The target is a bacterial cyclophilin-like domain-containing protein.

Target sequence: MHSITLLLGGKTLVASLEDNSASRDFLALLPLELELSDYGASEKIADLPKKLSTLDVPSGHSAKVGDLTYYAPWGNLAIFYRDHGYAQGLIPLGRIDTGKELMKFSGKQEIRIEKSGLIESKQLKSHFNKE

Starting antibody Fv, numbered sequentially along each chain: VH: QVQLVQSGAEVKKPGASVKVSCKASGYTFTNYLINWMRQAPGQGLEWMGWISPDRGGTKYADKFQGRVTFTLDTSISTAYMELSRLRSDDTAVYYCARPWGPDGSLAYWGQGTLVTVSS VL: DVVMTQSPLSLPVTLGQPASISCRSSQSLLDNRGKIILHWYLQKPGQSPQLLIYKGSNRFSGVPDRFSGSGSGTDFTLKISRVEAEDVGVYYCMQTLSYPTTFGQGTKLEIK

Here is the predicted structure of the unmutated complex.
Amino acid sequence: MHSITLLLGGKTLVASLEDNSASRDFLALLPLELELSDYGASEKIADLPKKLSTLDVPSGHSAKVGDLTYYAPWGNLAIFYRDHGYAQGLIPLGRIDTGKELMKFSGKQEIRIEKSGLIESKQLKSHFNKE
Amino acid sequence: QVQLVQSGAEVKKPGASVKVSCKASGYTFTNYLINWMRQAPGQGLEWMGWISPDRGGTKYADKFQGRVTFTLDTSISTAYMELSRLRSDDTAVYYCARPWGPDGSLAYWGQGTLVTVSS
Amino acid sequence: DVVMTQSPLSLPVTLGQPASISCRSSQSLLDNRGKIILHWYLQKPGQSPQLLIYKGSNRFSGVPDRFSGSGSGTDFTLKISRVEAEDVGVYYCMQTLSYPTTFGQGTKLEIK
């Protein structure tokens, strides 16, 4: 399990990655700067610069609020701000631990995603919660 | 109305390749995966994988990895499945199918293409 | 791979009588929110498979209400309350929770 940081409009969100082939490939792409936009009424999406491995991933996933996912058929990151039913091809990468309510913004928004530095998962809550 | 129309039956020798087409109509081709299955005579159904017409993502069943290739021609709303190094046990009816929703349940099937591999 | 085991493999039924087909999976077919990710198909003689039931118990459009699906974790059942002549064919369960997508081996329903 790896910790990552999402920087959105001057706000910091903290997330944890699951350990699967897609999440390992995603971690290896960081840092990323992406433009998030709505897809439907439940998720923010952005294309990734490379497709992620689906070697050892589940066939699909039922998303919950705060989930970080990869939609394999399109090759995009999807971050959910509402629950969504089962979708084949939707792969869980991880979930937002702190700040997931910030994903309910309107319009397009730039986001920076980066590995958390030497601040490991044991200590993330106290150091990144400045709101 | 959604239709998937496949190419006609083929007879091949061992070691050859076959390419089956699946022409879609009645919906936006890029919005849905195309799945490929086969069914040997008198046998059950076997999933071979899927291709995304939107951006070309693929998933192949491990059994077929290295022998099967899915391709597209989006200008004519057509998906292709090519199976190489054919063996007699590749004799089957090959189907394309499209899901109706995100759960992967396959509501719309082509009519099937019989591929016979014999010397 | 998730192995899907159907029983019986051959099912002779008298017209107008109920029929029941079992499907067992080698792993749970519940997703992370407890929803069943198993589907049922009928392949009539000489035809392509047609979707009957999706996600355990939901009838696909146009499927008569004499068809019903139920189940839990690894055990699933398709029932036909009153078998009609057009119900003849091979029934398959299919799971889409894990790659590779897998089917049961089929249950051939015949009128005796």
């Amino acid at each position: 399990m790896h910790s990552i940081t999402l920087l959105l409009g001057g706000k910091t969100l903290v997330a944890s990655l699951e350990d699967n082939s897609a999440s390992r490939d995603f971690l290896a792409l960081l840092p990323l700067e992406l433009e998030l936009s709505d897809y439907g009424a439940s998720e923010k999406i952005a294309d990734l610069p490379k497709k992620l491995s689906t070697l050892d991933v589940p066939s699909g996933h039922s998303a919950k609020v705060g989930d970080l996912t990869y939609y394999a058929p399109w090759g995009n990151l999807a971050i959910f701000y509402r629950d969504h039913g089962y979708a084949q091809g939707l792969i869980p990468l991880g979930r937002i631990d702190t700040g997931k309510e910030l994903m309910k913004f309107s319009g397009k928004q730039e986001i920076r995603i980066e590995k958390s530095g030497l601040i490991e998962s044991k200590q993330l809550k106290s150091h990144f919660n400045k709101e | 109305q959604v239709q998937l129309v496949q190419s006609g039956a083929e007879v091949k020798k061992p070691g050859a390749s076959v390419k089956v087409s699946c022409k879609a109509s009645g919906y936006t081709f890029t919005n849905y995966l195309i799945n490929w299955m086969r069914q040997a005579p008198g046998q059950g159904l076997e999933w071979m994988g899927w291709i995304s017409p939107d951006r070309g993502g693929t998933k192949y069943a491990d059994k077929f990895q290295g022998r099967v290739t899915f391709t597209l021609d989006t200008s004519i709303s057509t998906a292709y499945m090519e199976l190489s190094r054919l063996r007699s046990d590749d004799t089957a009816v090959y189907y394309c199918a499209r899901p109706w929703g995100p759960d992967g349940s396959l509501a719309y099937w082509g009519q099937g293409t019989l591929v016979t591999v014999s010397s | 791979d998730v192995v899907m085991t159907q029983s019986p493999l051959s099912l002779p039924v008298t017209l107008g009588q109920p029929a029941s087909i079992s499907c067992r999976s080698s792993q749970s077919l519940l997703d992370n929110r407890g929803k069943i990710i198993l589907h049922w198909y009928l392949q009539k003689p000489g035809q392509s498979p047609q979707l009957l039931i999706y996600k355990g118990s939901n009838r696909f459009s146009g499927v008569p209400d004499r068809f019903s699906g139920s189940g839990s974790g690894t055990d699933f059942t398709l029932k036909i309350s009153r078998v009609e002549a057009e119900d003849v064919g091979v029934y398959y369960c299919m799971q889409t929770l894990s790659y590779p997508t897998t089917f049961g081996q089929g249950t051939k329903l015949e009128i005796k």

All structures and binding outcomes here are predictions drawn from modeled interfaces, and none is a measurement.

Trial 1 makes the light-chain change p.Asp31Leu in CDR-L1, and predicted affinity falls relative to the starting design. A small carboxylate able to accept hydrogen bonds gives way to a purely hydrophobic side chain. Neither antibody can be placed reliably on the target, so contacts cannot explain the result. The starting design remains the incumbent.

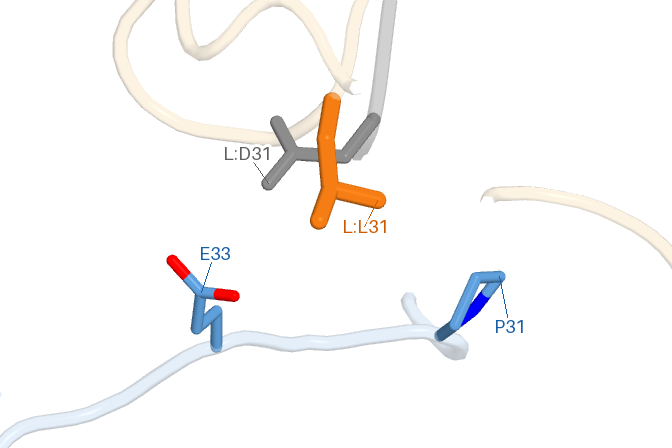
Light-chain p.Asp31Leu, with the old binder laid onto the new pose, shows the old side chain in gray, the new one in orange and target Pro31 and Glu33 in blue. Throughout, dashed lines are the polar contacts of just the one model drawn; the discussion ignores those that don't recur across predictions.

Trial 2 pairs heavy-chain p.Arg55Gly in CDR-H2 with light-chain p.Arg33Asn in CDR-L1, and computed binding goes down. Each change removes a long, positively charged side chain, and the glycine also allows more backbone freedom. The binding mode is uncertain both before and after, and this trial cannot divide the loss between the changes. Neither is kept.

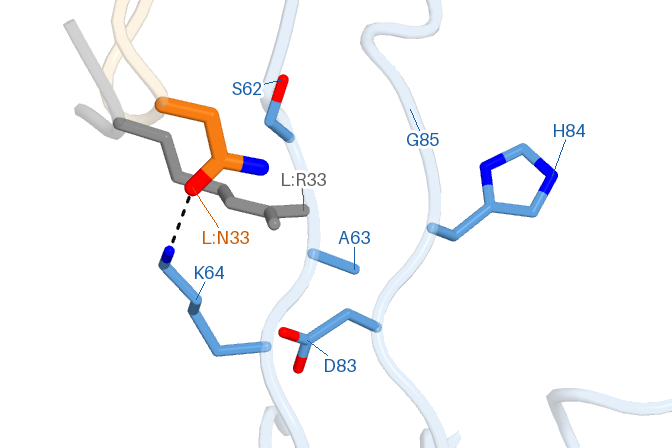
Light-chain p.Arg33Asn is shown with target Ser62, Ala63, Lys64, Asp83, His84 and Gly85.

In trial 3, light-chain p.Tyr99Asp in CDR-L3 has a negative predicted effect. A broad aromatic ring is exchanged for a short acid, which offers less packing surface and costs more to bury. That may be the reason, but there is no trustworthy model of either complex to check it against. The incumbent keeps its tyrosine.

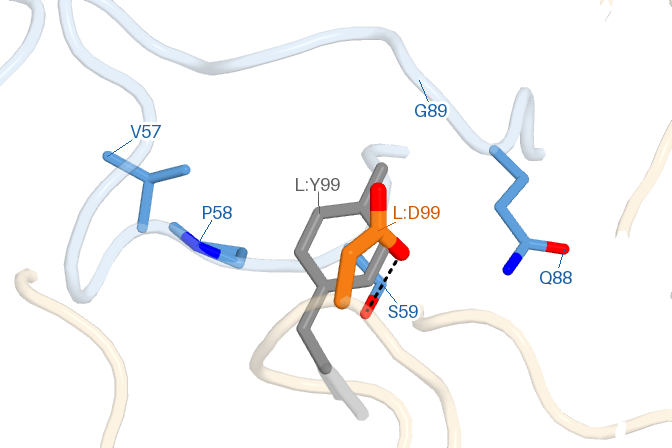
Light-chain p.Tyr99Asp appears alongside target Val57, Pro58, Ser59, Gln88 and Gly89.

Trial 4 alters adjacent CDR-L3 residues with light-chain p.Thr96Ile and p.Leu97His, and predicted binding is reduced. The first change takes away a hydroxyl, while the second puts a polar ring in place of an aliphatic side chain. The antibody's placement is still unresolved, leaving the cause and each change's share unknown. Both are dropped.

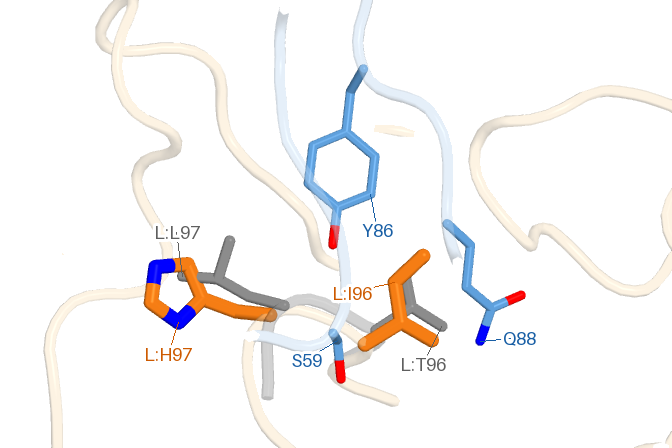
Light-chain p.Thr96Ile and p.Leu97His are drawn with target Ser59, Tyr86 and Gln88.

Trial 5 introduces heavy-chain p.Asp54Arg in CDR-H2, and predicted affinity rises sharply. The aspartate version has no dependable placement, whereas the complex is now well defined, with heavy-chain Arg54 resting against target Trp74. Arginine's long stem and flat, positive tip suit an electron-rich indole ring much better than a short carboxylate does. Removing a negative charge in the neighborhood of target Asp47 may also contribute, although no salt bridge from Arg54 is modeled. This variant becomes the incumbent.

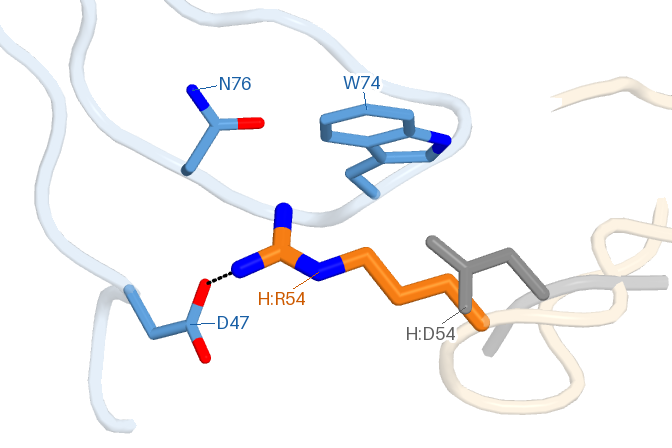
Heavy-chain p.Asp54Arg is shown with target Asp47, Trp74 and Asn76.

With heavy-chain p.Gly104Leu in CDR-H3, trial 6 sends computed binding steeply down. The incumbent's glycine only grazes target Gln88, yet with leucine the model no longer settles on a binding mode. So little direct contact is at stake that the likely cause is indirect: the loop may need the backbone angles glycine permits, or lack room for a branched side chain. Glycine stays.

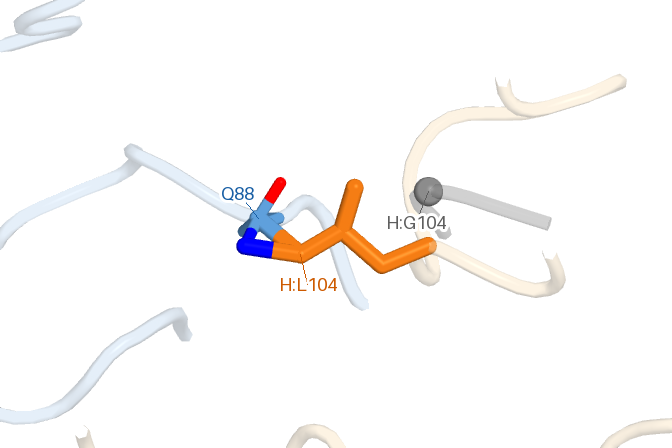
Heavy-chain p.Gly104Leu is drawn beside target Gln88.

Trial 7 tests heavy-chain p.Asp103Phe, also in CDR-H3, and the predicted effect is strongly negative. The aspartate makes only marginal contact with target Tyr86 and Gln88, and the phenylalanine variant cannot be positioned with confidence. Those faint contacts do not explain so large a loss. Perhaps the aspartate supports the loop's shape, or the ring crowds its surroundings. The change is discarded.

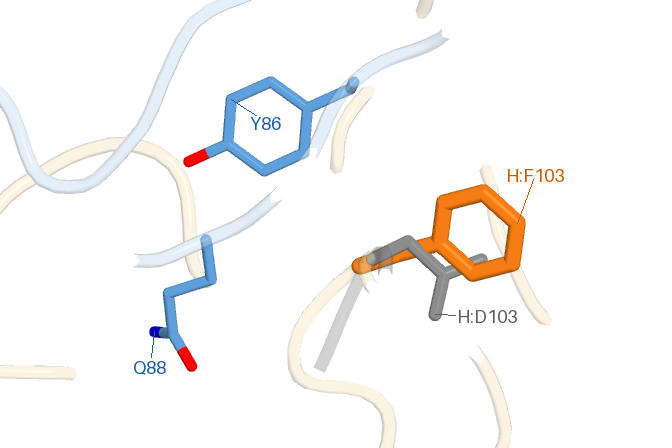
Heavy-chain p.Asp103Phe appears with target Tyr86 and Gln88.

Heavy-chain p.Ser52Ile, the CDR-H2 change in trial 8, is expected to hurt binding greatly. In the incumbent, the serine sits against target Pro73 and hydrogen bonds to its backbone. Isoleucine has no hydroxyl to make that bond and adds branching close to the main chain, and the complex loses its clear orientation. The site probably calls for something small and polar, so the incumbent stands.

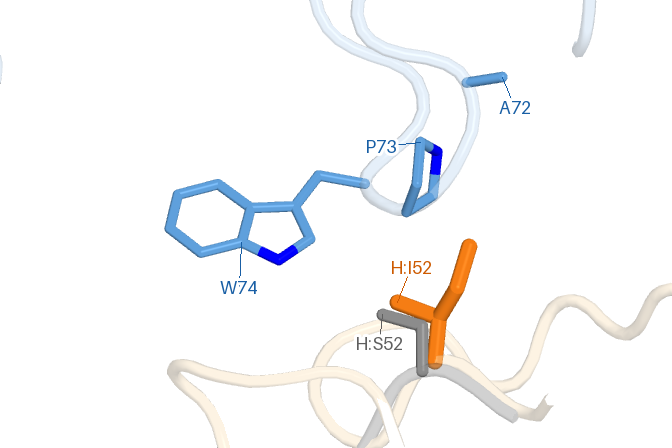
Heavy-chain p.Ser52Ile, with the variant laid onto the earlier design's pose, is shown with target Ala72, Pro73 and Trp74.

Trial 9 applies light-chain p.Arg33Asn alone, and predicted binding is essentially unchanged. The CDR-L1 arginine lies against target Ser62, Lys64 and Asp83 and forms a salt bridge with the aspartate. The shorter, neutral asparagine merely brushes target Ser62 and Lys64. The salt bridge thus seems to bring little net benefit, possibly because the nearby lysine and the cost of shedding water offset it. This also points to heavy-chain p.Arg55Gly as the likelier source of the loss in trial 2, though the background there differs. The incumbent retains light-chain Arg33.

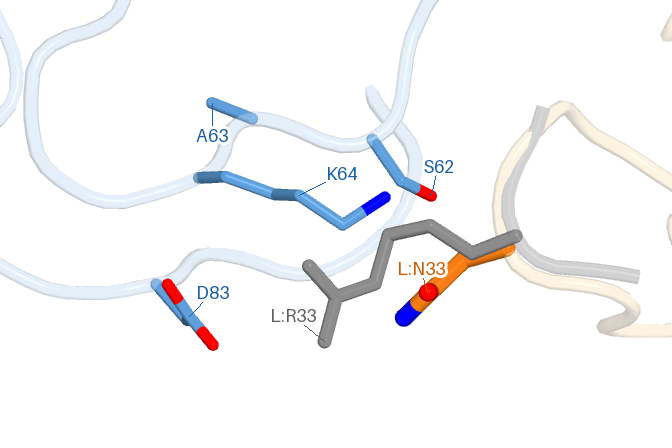
Light-chain p.Arg33Asn is drawn with target Ser62, Ala63, Lys64 and Asp83.

Trial 10 combines heavy-chain p.Pro102Ile in CDR-H3 with light-chain p.Leu97Lys in CDR-L3, and predicted affinity falls. The isoleucine preserves the proline's main-chain hydrogen bond with target Gln88 and its contact with Ala87, while trading target His84 for Tyr86. The lysine still bonds through its backbone to target Ser59 but gives up the leucine's packing against Tyr86.

Nearby, hydrogen bonds disappear from light-chain Thr96 and Thr101 to target Gln88, and from light-chain Ser98 to target Ser59. Heavy-chain Lys59 gains hydrogen bonding to target Thr54. A loosened CDR-L3 plausibly outweighs that gain, but neither change can be blamed alone, and neither is carried forward.

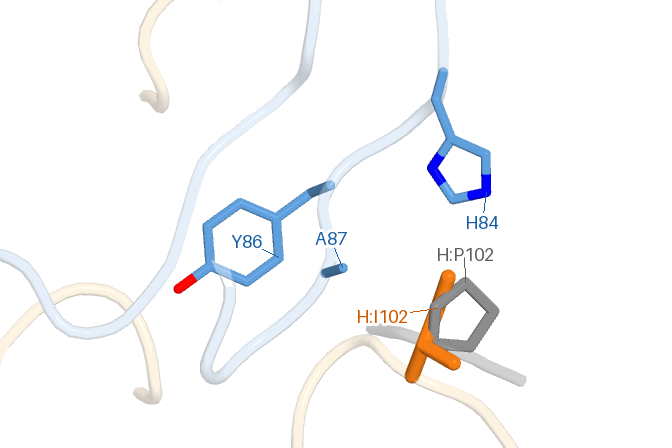
Heavy-chain p.Pro102Ile is shown with target His84, Tyr86 and Ala87.

In trial 11, heavy-chain p.Ser52Leu leaves predicted binding greatly reduced. The hydroxyl that bonds to the backbone of target Pro73 is removed, and no reliable arrangement of the complex remains. Leucine branches farther from the main chain than isoleucine, so the branch point is unlikely to be the issue. Extra bulk, the missing hydrogen bond or both would fit the two results. Serine is retained.

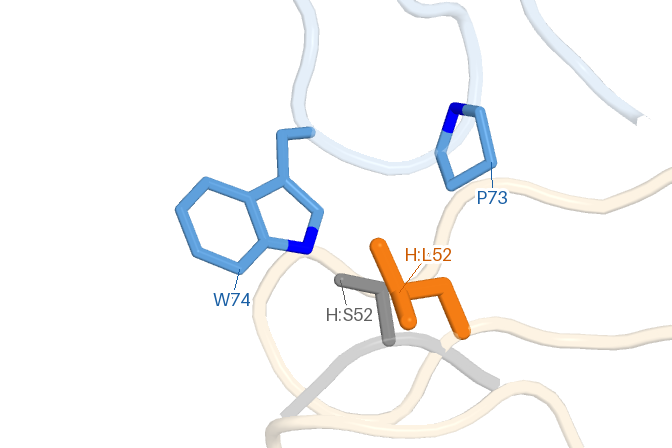
Heavy-chain p.Ser52Leu appears next to target Pro73 and Trp74.

Trial 12 makes heavy-chain p.Pro102Arg in CDR-H3, and computed binding goes up by a large margin. Where proline contacts target His84 and Ala87, arginine extends along Ala87 to target Tyr39 and Tyr71 and forms a salt bridge with Glu43. The main-chain hydrogen bond with target Gln88 survives. An acid flanked by aromatic rings is a natural home for a guanidinium group, and the isoleucine of trial 10 has neither the reach nor the charge to use it.

Elsewhere, backbone hydrogen bonding to target Ser59 shifts from light-chain Leu97 and Ser98 to light-chain Tyr99, and heavy-chain Ser52 loses its packing against target Pro73. The arginine's new interactions appear to more than cover any cost, and this variant takes over as the incumbent.

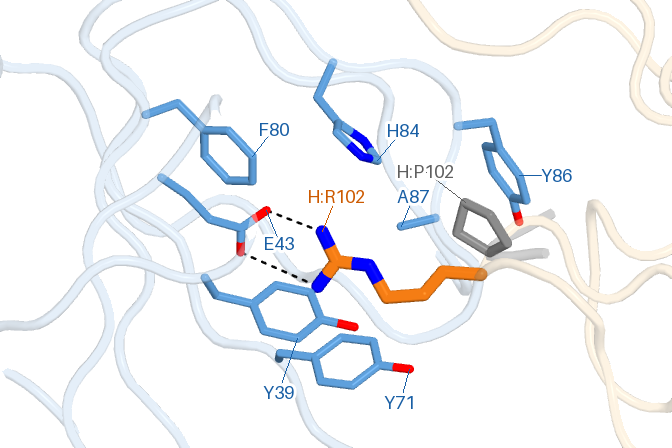
Heavy-chain p.Pro102Arg is drawn among target Tyr39, Glu43, Tyr71, Phe80, His84, Tyr86 and Ala87.

Trial 13 tries heavy-chain p.Arg55Tyr in CDR-H2, and predicted affinity falls sharply. The arginine forms a salt bridge with target Asp47 and hydrogen bonds to the backbone of target Leu48, Trp74 and Gly75. Tyrosine lies against target Lys51, Pro73, Trp74 and Gly75 but reproduces none of those polar interactions. The inference is that this position needs a flexible hydrogen-bond donor, probably a charged one, and that ring packing is a poor substitute. Arginine stays.

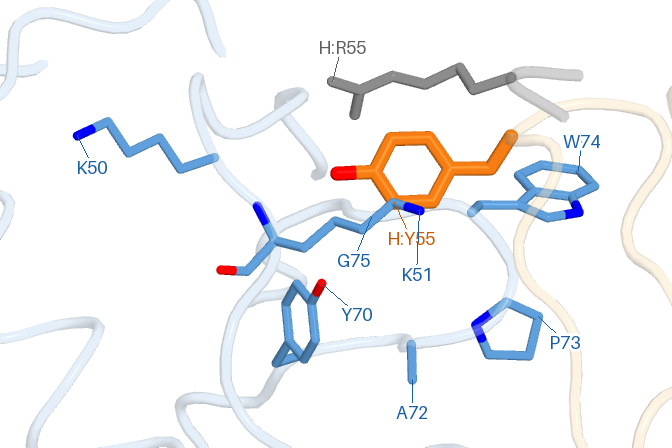
Heavy-chain p.Arg55Tyr is shown with target Lys50, Lys51, Tyr70, Ala72, Pro73, Trp74 and Gly75.

Trial 14 joins heavy-chain p.Gly57Trp in CDR-H2 with light-chain p.Thr101Asn in CDR-L3, and predicted binding is improved. Glycine scarcely reaches target Lys51, whereas tryptophan presses against both Lys51 and Gly75. The asparagine hydrogen bonds to target Gln88, as the threonine does. Meanwhile heavy-chain Arg55 comes to rest on target Trp74, giving up its packing and salt bridge with Asp47 and its bond to the Leu48 backbone, so that salt bridge looks dispensable in this setting. An indole laid against a lysine is a plausible source of the gain, but neither change is tested separately. Both are carried forward.

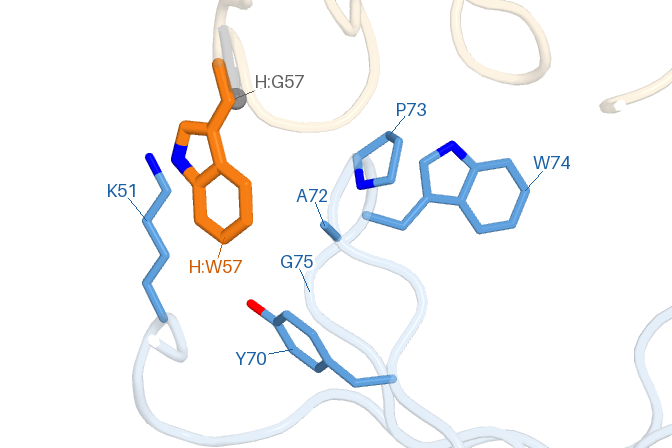
Heavy-chain p.Gly57Trp appears with target Lys51, Tyr70, Ala72, Pro73, Trp74 and Gly75.

The trial 14 variant is the best design overall, with predicted binding far better than that of the start. It carries heavy-chain p.Asp54Arg, p.Gly57Trp and p.Pro102Arg, together with light-chain p.Thr101Asn.

Final sequence: VH: QVQLVQSGAEVKKPGASVKVSCKASGYTFTNYLINWMRQAPGQGLEWMGWISPRRGWTKYADKFQGRVTFTLDTSISTAYMELSRLRSDDTAVYYCARPWGRDGSLAYWGQGTLVTVSS VL: DVVMTQSPLSLPVTLGQPASISCRSSQSLLDNRGKIILHWYLQKPGQSPQLLIYKGSNRFSGVPDRFSGSGSGTDFTLKISRVEAEDVGVYYCMQTLSYPNTFGQGTKLEIK

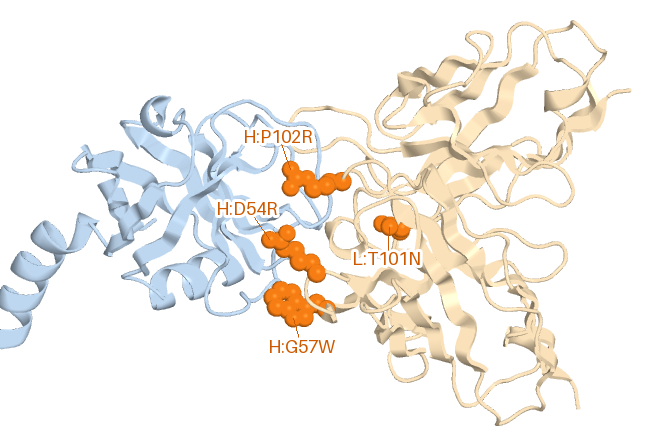
The whole final complex shows the target in pale blue and the binder in pale orange, with side chains that differ from the start as orange spheres.

Against this target, the predictions most clearly favor arginine at heavy-chain position 54, against target Trp74, and at heavy-chain position 102, reaching target Glu43, Tyr39 and Tyr71. Around the target's Pro73 to Gly75 stretch, they favor backbone hydrogen bonds from a small heavy-chain Ser52 and a long heavy-chain Arg55, while heavy-chain Leu33 and Trp50 supply hydrophobic contact with the proline. Heavy-chain Trp57 on target Lys51 and light-chain Asn101 on target Gln88 are favored as a pair.

In the final model, light-chain Asp31, Ile37 and Leu97 surround target Tyr86, and light-chain Tyr99 lies against target Ser59 and Gln88. Polar light-chain Asp31 and Asn32 bond to the target's His61 to Ser62 segment, while light-chain position 33 seems able to do without its charge. The predictions argue against bulky hydrophobic residues at heavy-chain positions 52, 103 and 104, even where the existing contact looks negligible, and against exchanging the hydrogen bonding of heavy-chain Arg55 for aromatic packing. With less structural support, they also disfavor leucine at light-chain position 31 and aspartate at light-chain position 99.